# Nanobody variants against a sortilin N-terminal domain-containing protein

A loop tryptophan was the most distinctive residue of the binding site on the target, a sortilin N-terminal domain-containing protein from candidate-phyla bacteria. The site also included hydrophobic strands and charged loops, and the binder was a 122-residue nanobody (VHH). All structures and outcomes were computed rather than measured, so real binding may differ.

Target sequence: MGGLPTKRTVNGFAVSPADPRTMYVAMRDGLFKSTDAGESWKPAGKGLRNLAAVAVNPRRPSEVYVATADGVIFRSTDGGTTWERQK

Starting binder: EVQLVESGGRLVRTGGSLRLSCAASGFTTGIILYGWFRQAPGKEREVVAAIFIGGGSTWHADSVKGRFTISRDNAKNTVYLQMNSLKPEDTAVYYCAALRFDDDDYTGAFYWGQGTQVTVSS

Modelled complex:
Amino acid sequence: MGGLPTKRTVNGFAVSPADPRTMYVAMRDGLFKSTDAGESWKPAGKGLRNLAAVAVNPRRPSEVYVATADGVIFRSTDGGTTWERQK
Amino acid sequence: EVQLVESGGRLVRTGGSLRLSCAASGFTTGIILYGWFRQAPGKEREVVAAIFIGGGSTWHADSVKGRFTISRDNAKNTVYLQMNSLKPEDTAVYYCAALRFDDDDYTGAFYWGQGTQVTVSS
């Protein structure tokens, strides 16, 4: 149904500076997180879509930000479990 | 299933250059990025570079920025890591990896090659 490569195109990648086994991939269809250096991945944010970027605060590694392609910013303070829209 | 075969690892002197290659074959549908990881003795495996499928954008760890460059040749289905200004701390087994997500169950995993040894002498 969707065109290629629509929902699986990677638009962002981040590695926690405090723990190199913790990684995030931002895609059009959501954010995905690994805590085992990529051995497994799971969704990390209900309802996050159309993502263009992900970043981890190096001073507070549980603080993660994502941006949508249209400029909406979301912030998590619990390592990507829950998210709050900024602005 | 996807198969990844690394080559090019060898002994080089500090300040030298080396290019690693990774040939990808088999079932590559669903791969969303390729990466290079390394593991030094007694250390955890760490990602050093990644290249995104569909746009060719890249990511490099701070420890290798300006020295290492990941690239991809679509015609040969091959991923490269160009390593310049090598240091003894770059000594490690280097692994090629492919991140693949299945559409059916939202799971993803890296698939790994067997590794190629890079040794940088003083």

Numbering runs sequentially along each chain and follows no antibody scheme. Initially, the binder's CDR3 loop lay against target W41, CDR1 and CDR2 covered target V10 and F13, and framework residues rested on target M23.

## Variant 1: A109F

A109F in the binder was expected to lower affinity sharply. In CDR3, A109 had only grazed target G38, E39 and W41, and with phenylalanine there the binder could not be placed reliably. The ring may have lacked room in this version of the loop. The starting design was retained.

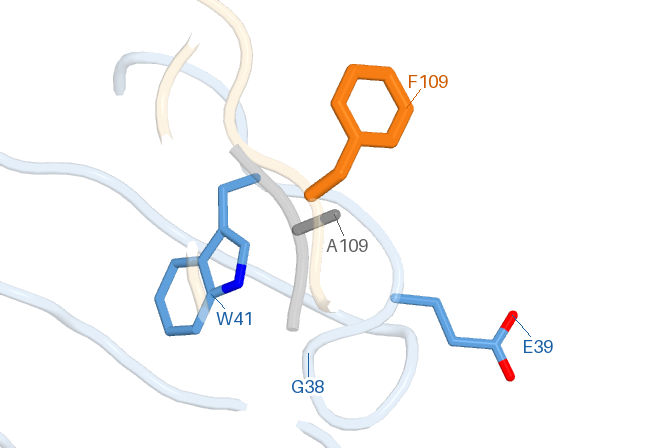
Binder mutation A109F, with the old side chain in gray, the new one in orange, and target G38, E39 and W41 in blue. Each close-up shows one of several predicted models, with close polar atoms joined by dashes; a bond that most other predictions lack is treated as absent in the text.

## Variant 2: I32L, L33G and G108L

With I32L, L33G and G108L in place, the binder was predicted to bind far better. In CDR1, L32 kept the isoleucine's packing against target R8, V10 and M27, while G33 gave up the contact with target F13. In CDR3, G108 had only skimmed target E39, S40 and W41, whereas L108 settled against target V25, F32 and W41.

The pose shifted, and binder R45 gained a salt bridge to target E39, while binder F52 and F101 stopped packing against target G12 and W41, respectively. Covering a hydrophobic patch with leucine plausibly helped, but no mutation could be credited alone. All three were carried forward.

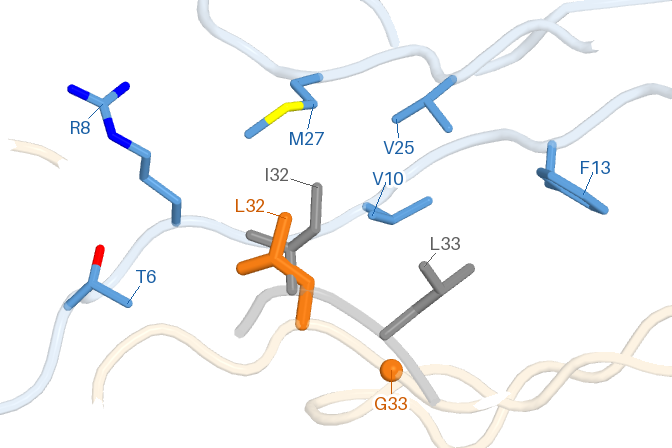
Binder mutations I32L and L33G with target T6, R8, V10, F13, V25 and M27.

## Variant 3: W59L, L99I and F110Y

The computed consequence of W59L, L99I and F110Y was much weaker binding than in the best design so far. W59 in CDR2 had covered target F13 and V15, while CDR3 residues L99 and F110 had leaned on target W41, with F110 also meeting target G38. No dependable pose emerged. Shrinking the tryptophan may have cost hydrophobic coverage, but its effect could not be separated from the others, and none was kept.

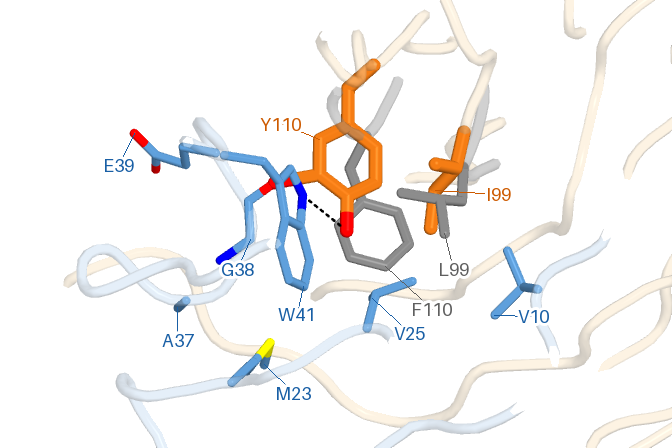
Binder mutations F110Y and L99I with target residues including V10, M23, G38 and W41.

## Variant 4: G30N

Once G30N was introduced, the modelled interaction strengthened. G30 in CDR1 had brushed target T6, and N30 made no consistent target contact. Elsewhere, binder T107 gained a hydrogen bond to the backbone of target W41, and binder A50 lost its packing against target F13. Replacing a flexible glycine may have steadied CDR1, although the local contacts did not explain the gain. N30 joined the best design so far.

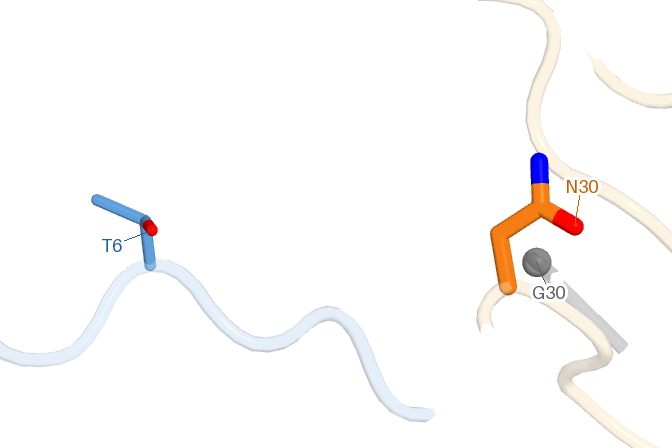
Binder mutation G30N with target T6.

## Variant 5: L108Y

When L108Y was applied, binding was predicted to weaken greatly. Binder L108 had sat against target V25, F32 and W41, and the tyrosine variant had no reliable placement. A long, rigid ring with a polar tip probably fitted this nonpolar patch poorly. Leucine was retained.

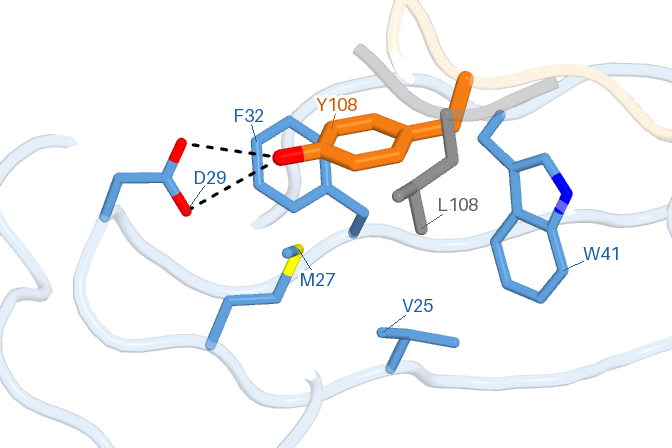
Binder mutation L108Y with target V25, M27, D29, F32 and W41.

## Variant 6: D103Y

With D103Y included, the binder was expected to fall far short of the best design so far. D103 in CDR3 had formed a salt bridge with target R8. Tyrosine still lay against that arginine but offered no negative charge, and binder T107 lost its hydrogen bond to the target W41 backbone. Packing apparently could not replace the charge pair, so aspartate stayed.

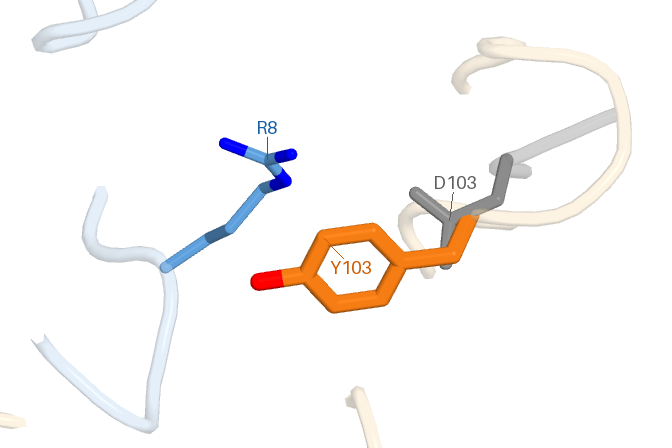
Binder mutation D103Y with target R8.

## Variant 7: Y106D

Y106D in the binder was expected to lower affinity. Y106 in CDR3 had lightly touched target R8, D29 and F32, and aspartate kept only faint contact with R8 and F32. The bond from binder T107 to the target W41 backbone again disappeared. Repulsion from target D29, or loss of a ring that supported the loop, may have been responsible. The mutation was dropped.

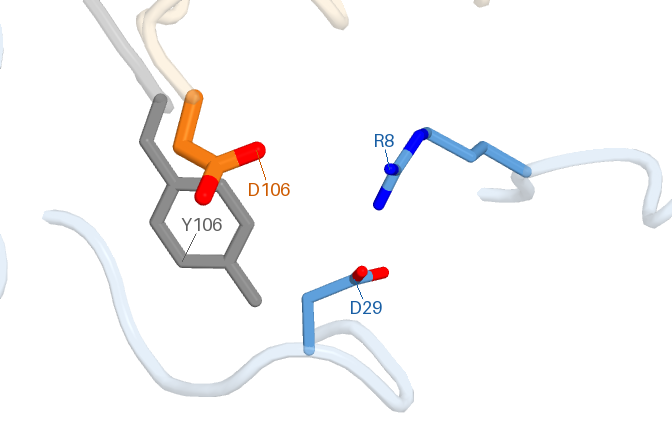
Binder mutation Y106D with target R8 and D29.

## Variant 8: F110Y

With F110Y in place, the binder was predicted to bind far worse. Binder F110 had rested against target G38 and W41, whereas tyrosine packed only against G38. New packing between binder Y106 and target D29 did not compensate. The added hydroxyl probably suited these surroundings poorly and moved the ring away from the tryptophan, which may also have contributed to the result of variant 3. Phenylalanine was kept.

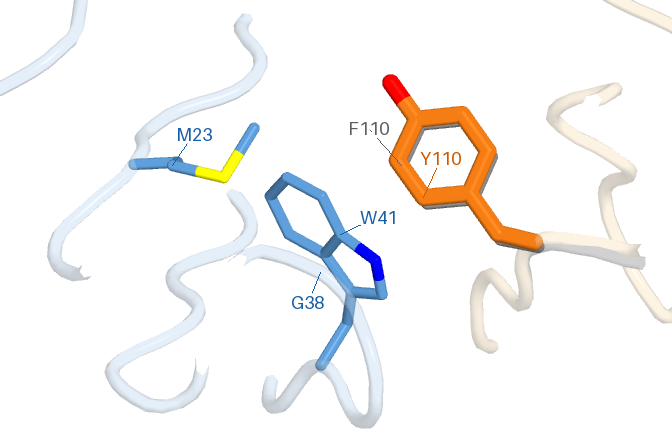
Binder mutation F110Y with target M23, G38 and W41.

## Variant 9: F52Y, L99K and F110Q

For F52Y, L99K and F110Q together, computed binding worsened greatly. F52 in CDR2 had covered target V10 and F13, binder L99 had grazed target V10 and W41, and binder F110 had met target G38 and W41. The variant gave no trustworthy pose. Each mutation brought polarity or charge to a largely nonpolar contact, a likely cost that could not be apportioned among them. None was carried forward.

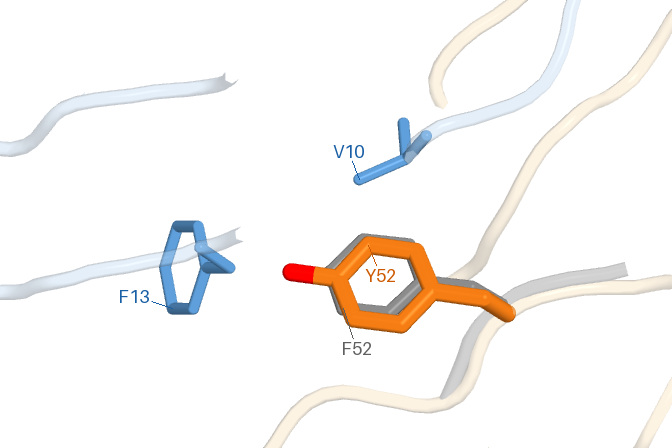
Binder mutation F52Y with target V10 and F13, the variant laid onto the earlier design's pose.

## Variant 10: A109F

Once A109F was introduced into the best design so far, the predicted interaction strengthened. Alanine and phenylalanine both made only marginal contact with target W41, so the contacts left the gain unexplained. The same mutation had been strongly disfavored in the starting design, before the CDR1 mutations and the neighboring G108L. Those changes may have repositioned CDR3 enough to accommodate the ring. F109 was carried forward.

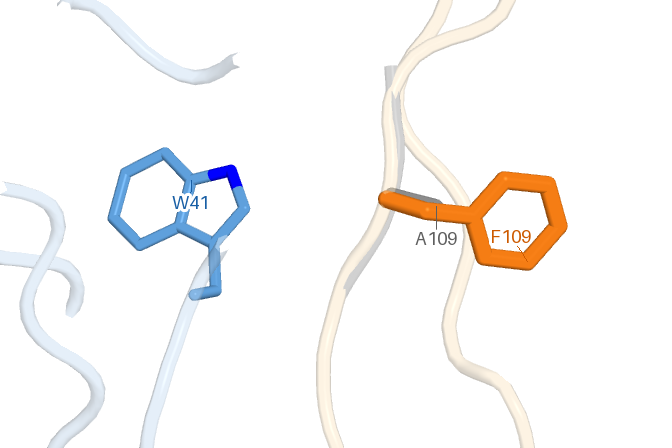
Binder mutation A109F with target W41.

## Variant 11: L108H

When L108H was applied, binding was expected to weaken severely. Histidine gave up the leucine's packing against target V25, F32 and W41 and merely brushed target E39. The binder shifted, and its framework lost hold of target R21, including the salt bridge from E44 and the backbone hydrogen bond from R45. The polar ring apparently failed to anchor CDR3, with effects across the interface. Leucine stayed.

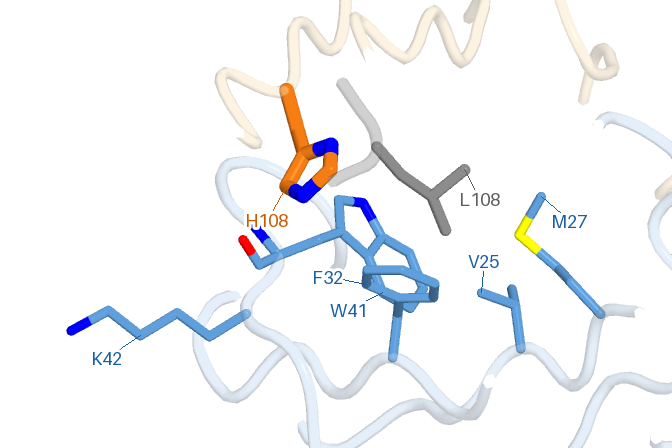
Binder mutation L108H with target V25, M27, F32, W41 and K42.

## Variant 12: F52E, Y106N and L108I

With F52E, Y106N and L108I included, the binder was predicted to trail the best design so far by a wide margin. In that design, binder F52 covered target V10 and F13, binder Y106 hydrogen-bonded to the target D29 backbone, and binder L108 occupied the patch beside target W41. The variant could not be positioned with confidence. A charge at position 52 was a plausible liability, and whether isoleucine alone could serve at 108 remained unresolved. The set was discarded.

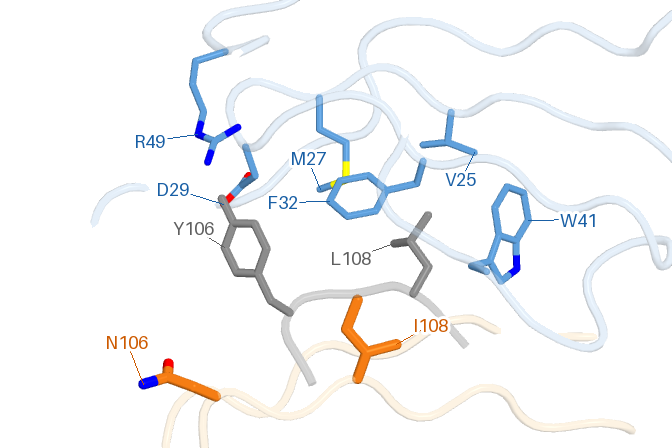
Binder mutations L108I and Y106N with target residues including V25, D29, F32 and W41, the variant laid onto the earlier design's pose.

## Variant 13: F109W

F109W in the binder was expected to lower affinity. Like phenylalanine, tryptophan only skimmed target W41, and it added a faint contact with target E39. These small differences did not account for the decline, though the larger ring may have crowded CDR3. F109 was retained.

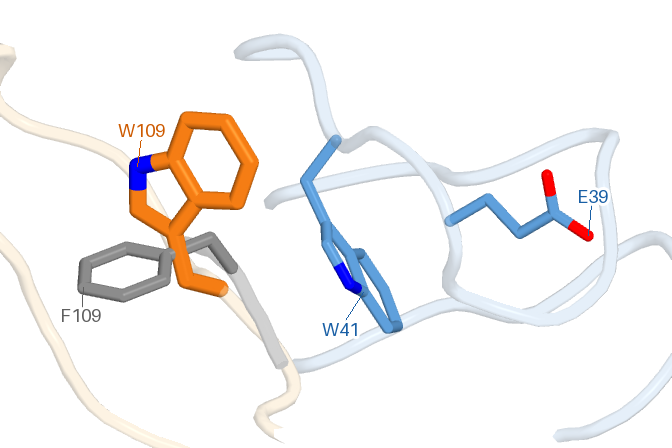
Binder mutation F109W with target E39 and W41.

## Variant 14: L32E

With L32E in place, the binder was predicted to bind less well. In CDR1, glutamate preserved the leucine's packing against target R8 and V10, reached target M27 and hydrogen-bonded to the target T9 backbone. Binder F101 and Y106 also gained packing against target D29.

However, the salt bridge from binder D103 switched from target R8 to K7, and framework F37 and R45 lost their respective contacts with target A37 and R21. The added contacts may not have repaid this rearrangement or the cost of placing a charge beside nonpolar side chains. Leucine was kept.

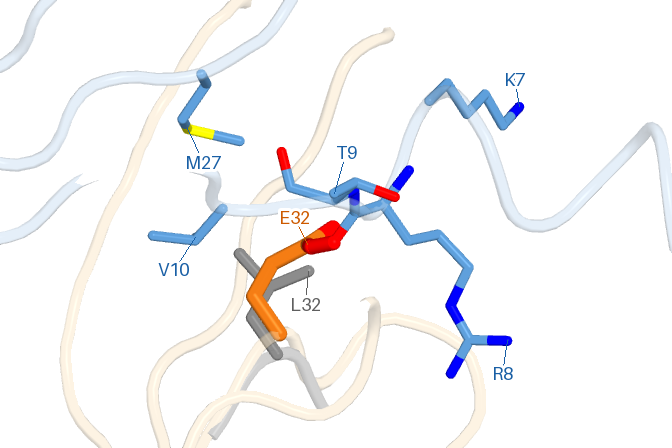
Binder mutation L32E with target K7, R8, T9, V10 and M27.

## Variant 15: L108Q

The modelled consequence of L108Q was a large loss of binding. Leucine had nestled against target V25, F32 and W41, whereas glutamine yielded no reliable complex. The two side chains are broadly similar in size, which suggested that the patch tolerated a polar amide poorly. The mutation was not kept.

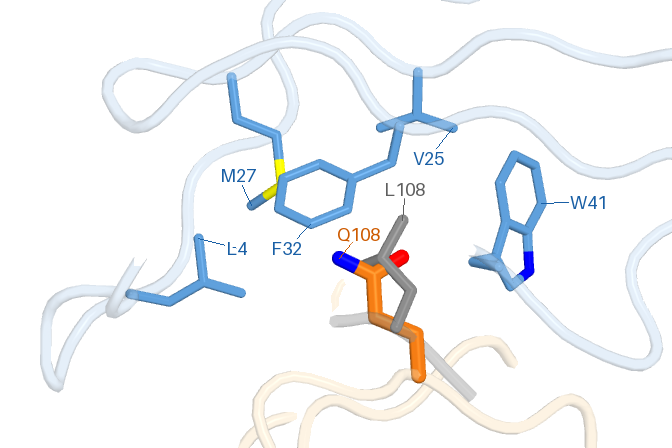
Binder mutation L108Q with target L4, V25, M27, F32 and W41.

## Variant 16: F101Y, D105Y and L108D

Once F101Y, D105Y and L108D were introduced into CDR3, the predicted interaction weakened sharply. Binder F101 had packed against target R8, M27 and F32, binder D105 had made no lasting contact, and binder L108 had covered target V25, F32 and W41. No credible pose remained. Other results at position 108 made aspartate a likely contributor, although it was not examined alone. All three mutations were dropped.

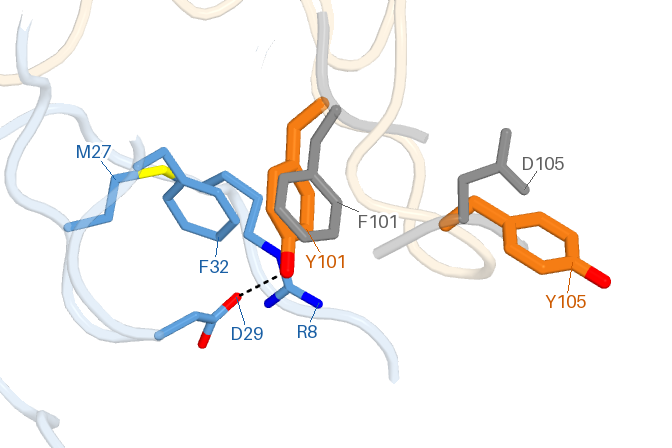
Binder mutations F101Y and D105Y with target R8, M27, D29 and F32.

## Variant 17: L108P

When L108P was applied, binding was expected to become much weaker. Proline still met target F32 and W41 but no longer packed against V25. Binder Y106 and T107 gained packing against target R8 and W41, respectively, while binder F37, R45 and F101 lost contacts with target A37, R21 and M27. Although nonpolar, proline probably lacked the reach of leucine and may have distorted the backbone. Leucine remained in place.

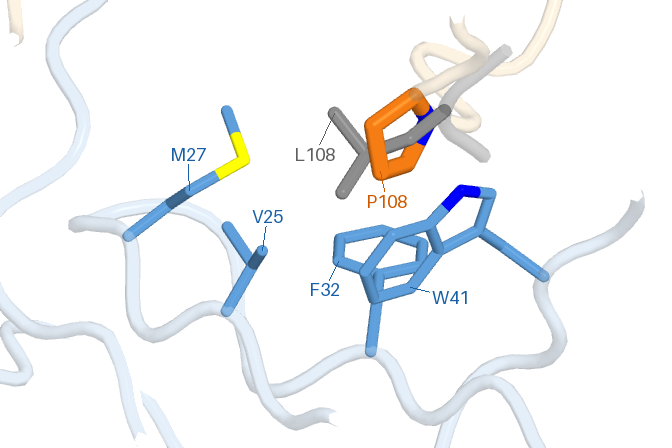
Binder mutation L108P with target V25, M27, F32 and W41.

## Variant 18: F101L

With F101L included, the binder was predicted to bind far more weakly than the best design so far. The CDR3 phenylalanine had spanned target R8, M27 and F32, but leucine retained only R8. Binder T107 lost its contacts with target F32 and the W41 backbone, and binder R45 lost its hydrogen bond to target R21, although binder L99 gained packing against target W41. The broad ring probably both covered the target and braced the loop. F101 was retained.

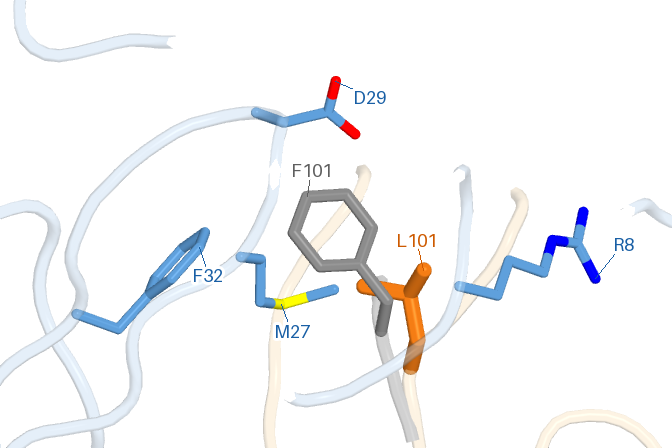
Binder mutation F101L with target R8, M27, D29 and F32.

## Variant 19: F109Y

F109Y in the binder was expected to leave affinity essentially intact. Both rings made only glancing contact with target W41. The hydroxyl may have faced solvent at this peripheral position, in contrast to the more closely packed position 110. With no clear gain, F109 was kept.

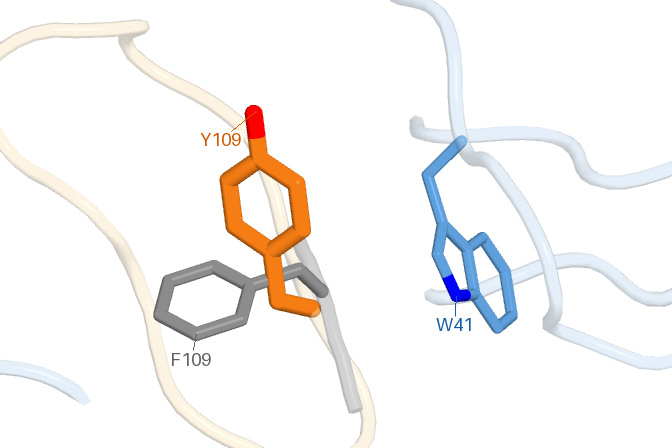
Binder mutation F109Y with target W41.

## The final design

Variant 10 was the best design overall and was predicted to bind far better than the start. It carried I32L, L33G and G108L, followed by G30N and A109F.

Final binder: EVQLVESGGRLVRTGGSLRLSCAASGFTTNILGYGWFRQAPGKEREVVAAIFIGGGSTWHADSVKGRFTISRDNAKNTVYLQMNSLKPEDTAVYYCAALRFDDDDYTLFFYWGQGTQVTVSS

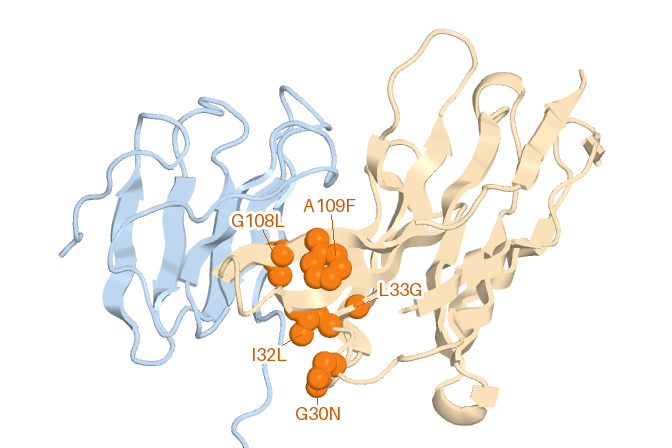
The whole final complex, with the target in pale blue, the binder in pale orange and the side chains that differ from the start as orange spheres.

## What the predictions favored

The predictions favored a CDR3 that fitted closely against the hydrophobic surface around target W41. Binder position 108 preferred leucine against target V25, F32 and W41. Phenylalanine was preferred at binder 101, spanning target R8, M27 and F32, and at binder 110, beside target G38 and W41. Around this core, binder D103 paired with target R8, and binder Y106 and T107 hydrogen-bonded to the backbones of target D29 and W41.

Binder L32, F52 and W59 extended the nonpolar coverage over target V10, F13 and V15, although F52 and W59 were only mutated alongside other residues. The unchanged framework also took part, with F37 and V47 against target M23, and E44 and R45 in salt bridges with target R21 and E39. At the margins, asparagine was preferred to glycine at binder 30, and phenylalanine or tyrosine suited binder 109 once the earlier mutations were present.

The predictions argued against polar, aromatic or proline replacements at binder 108, a smaller side chain at 101, a hydroxyl at 110 and tryptophan at 109. They also disfavored adding negative charge at binder 32 or 106, and favored keeping it at 103, opposite target R8.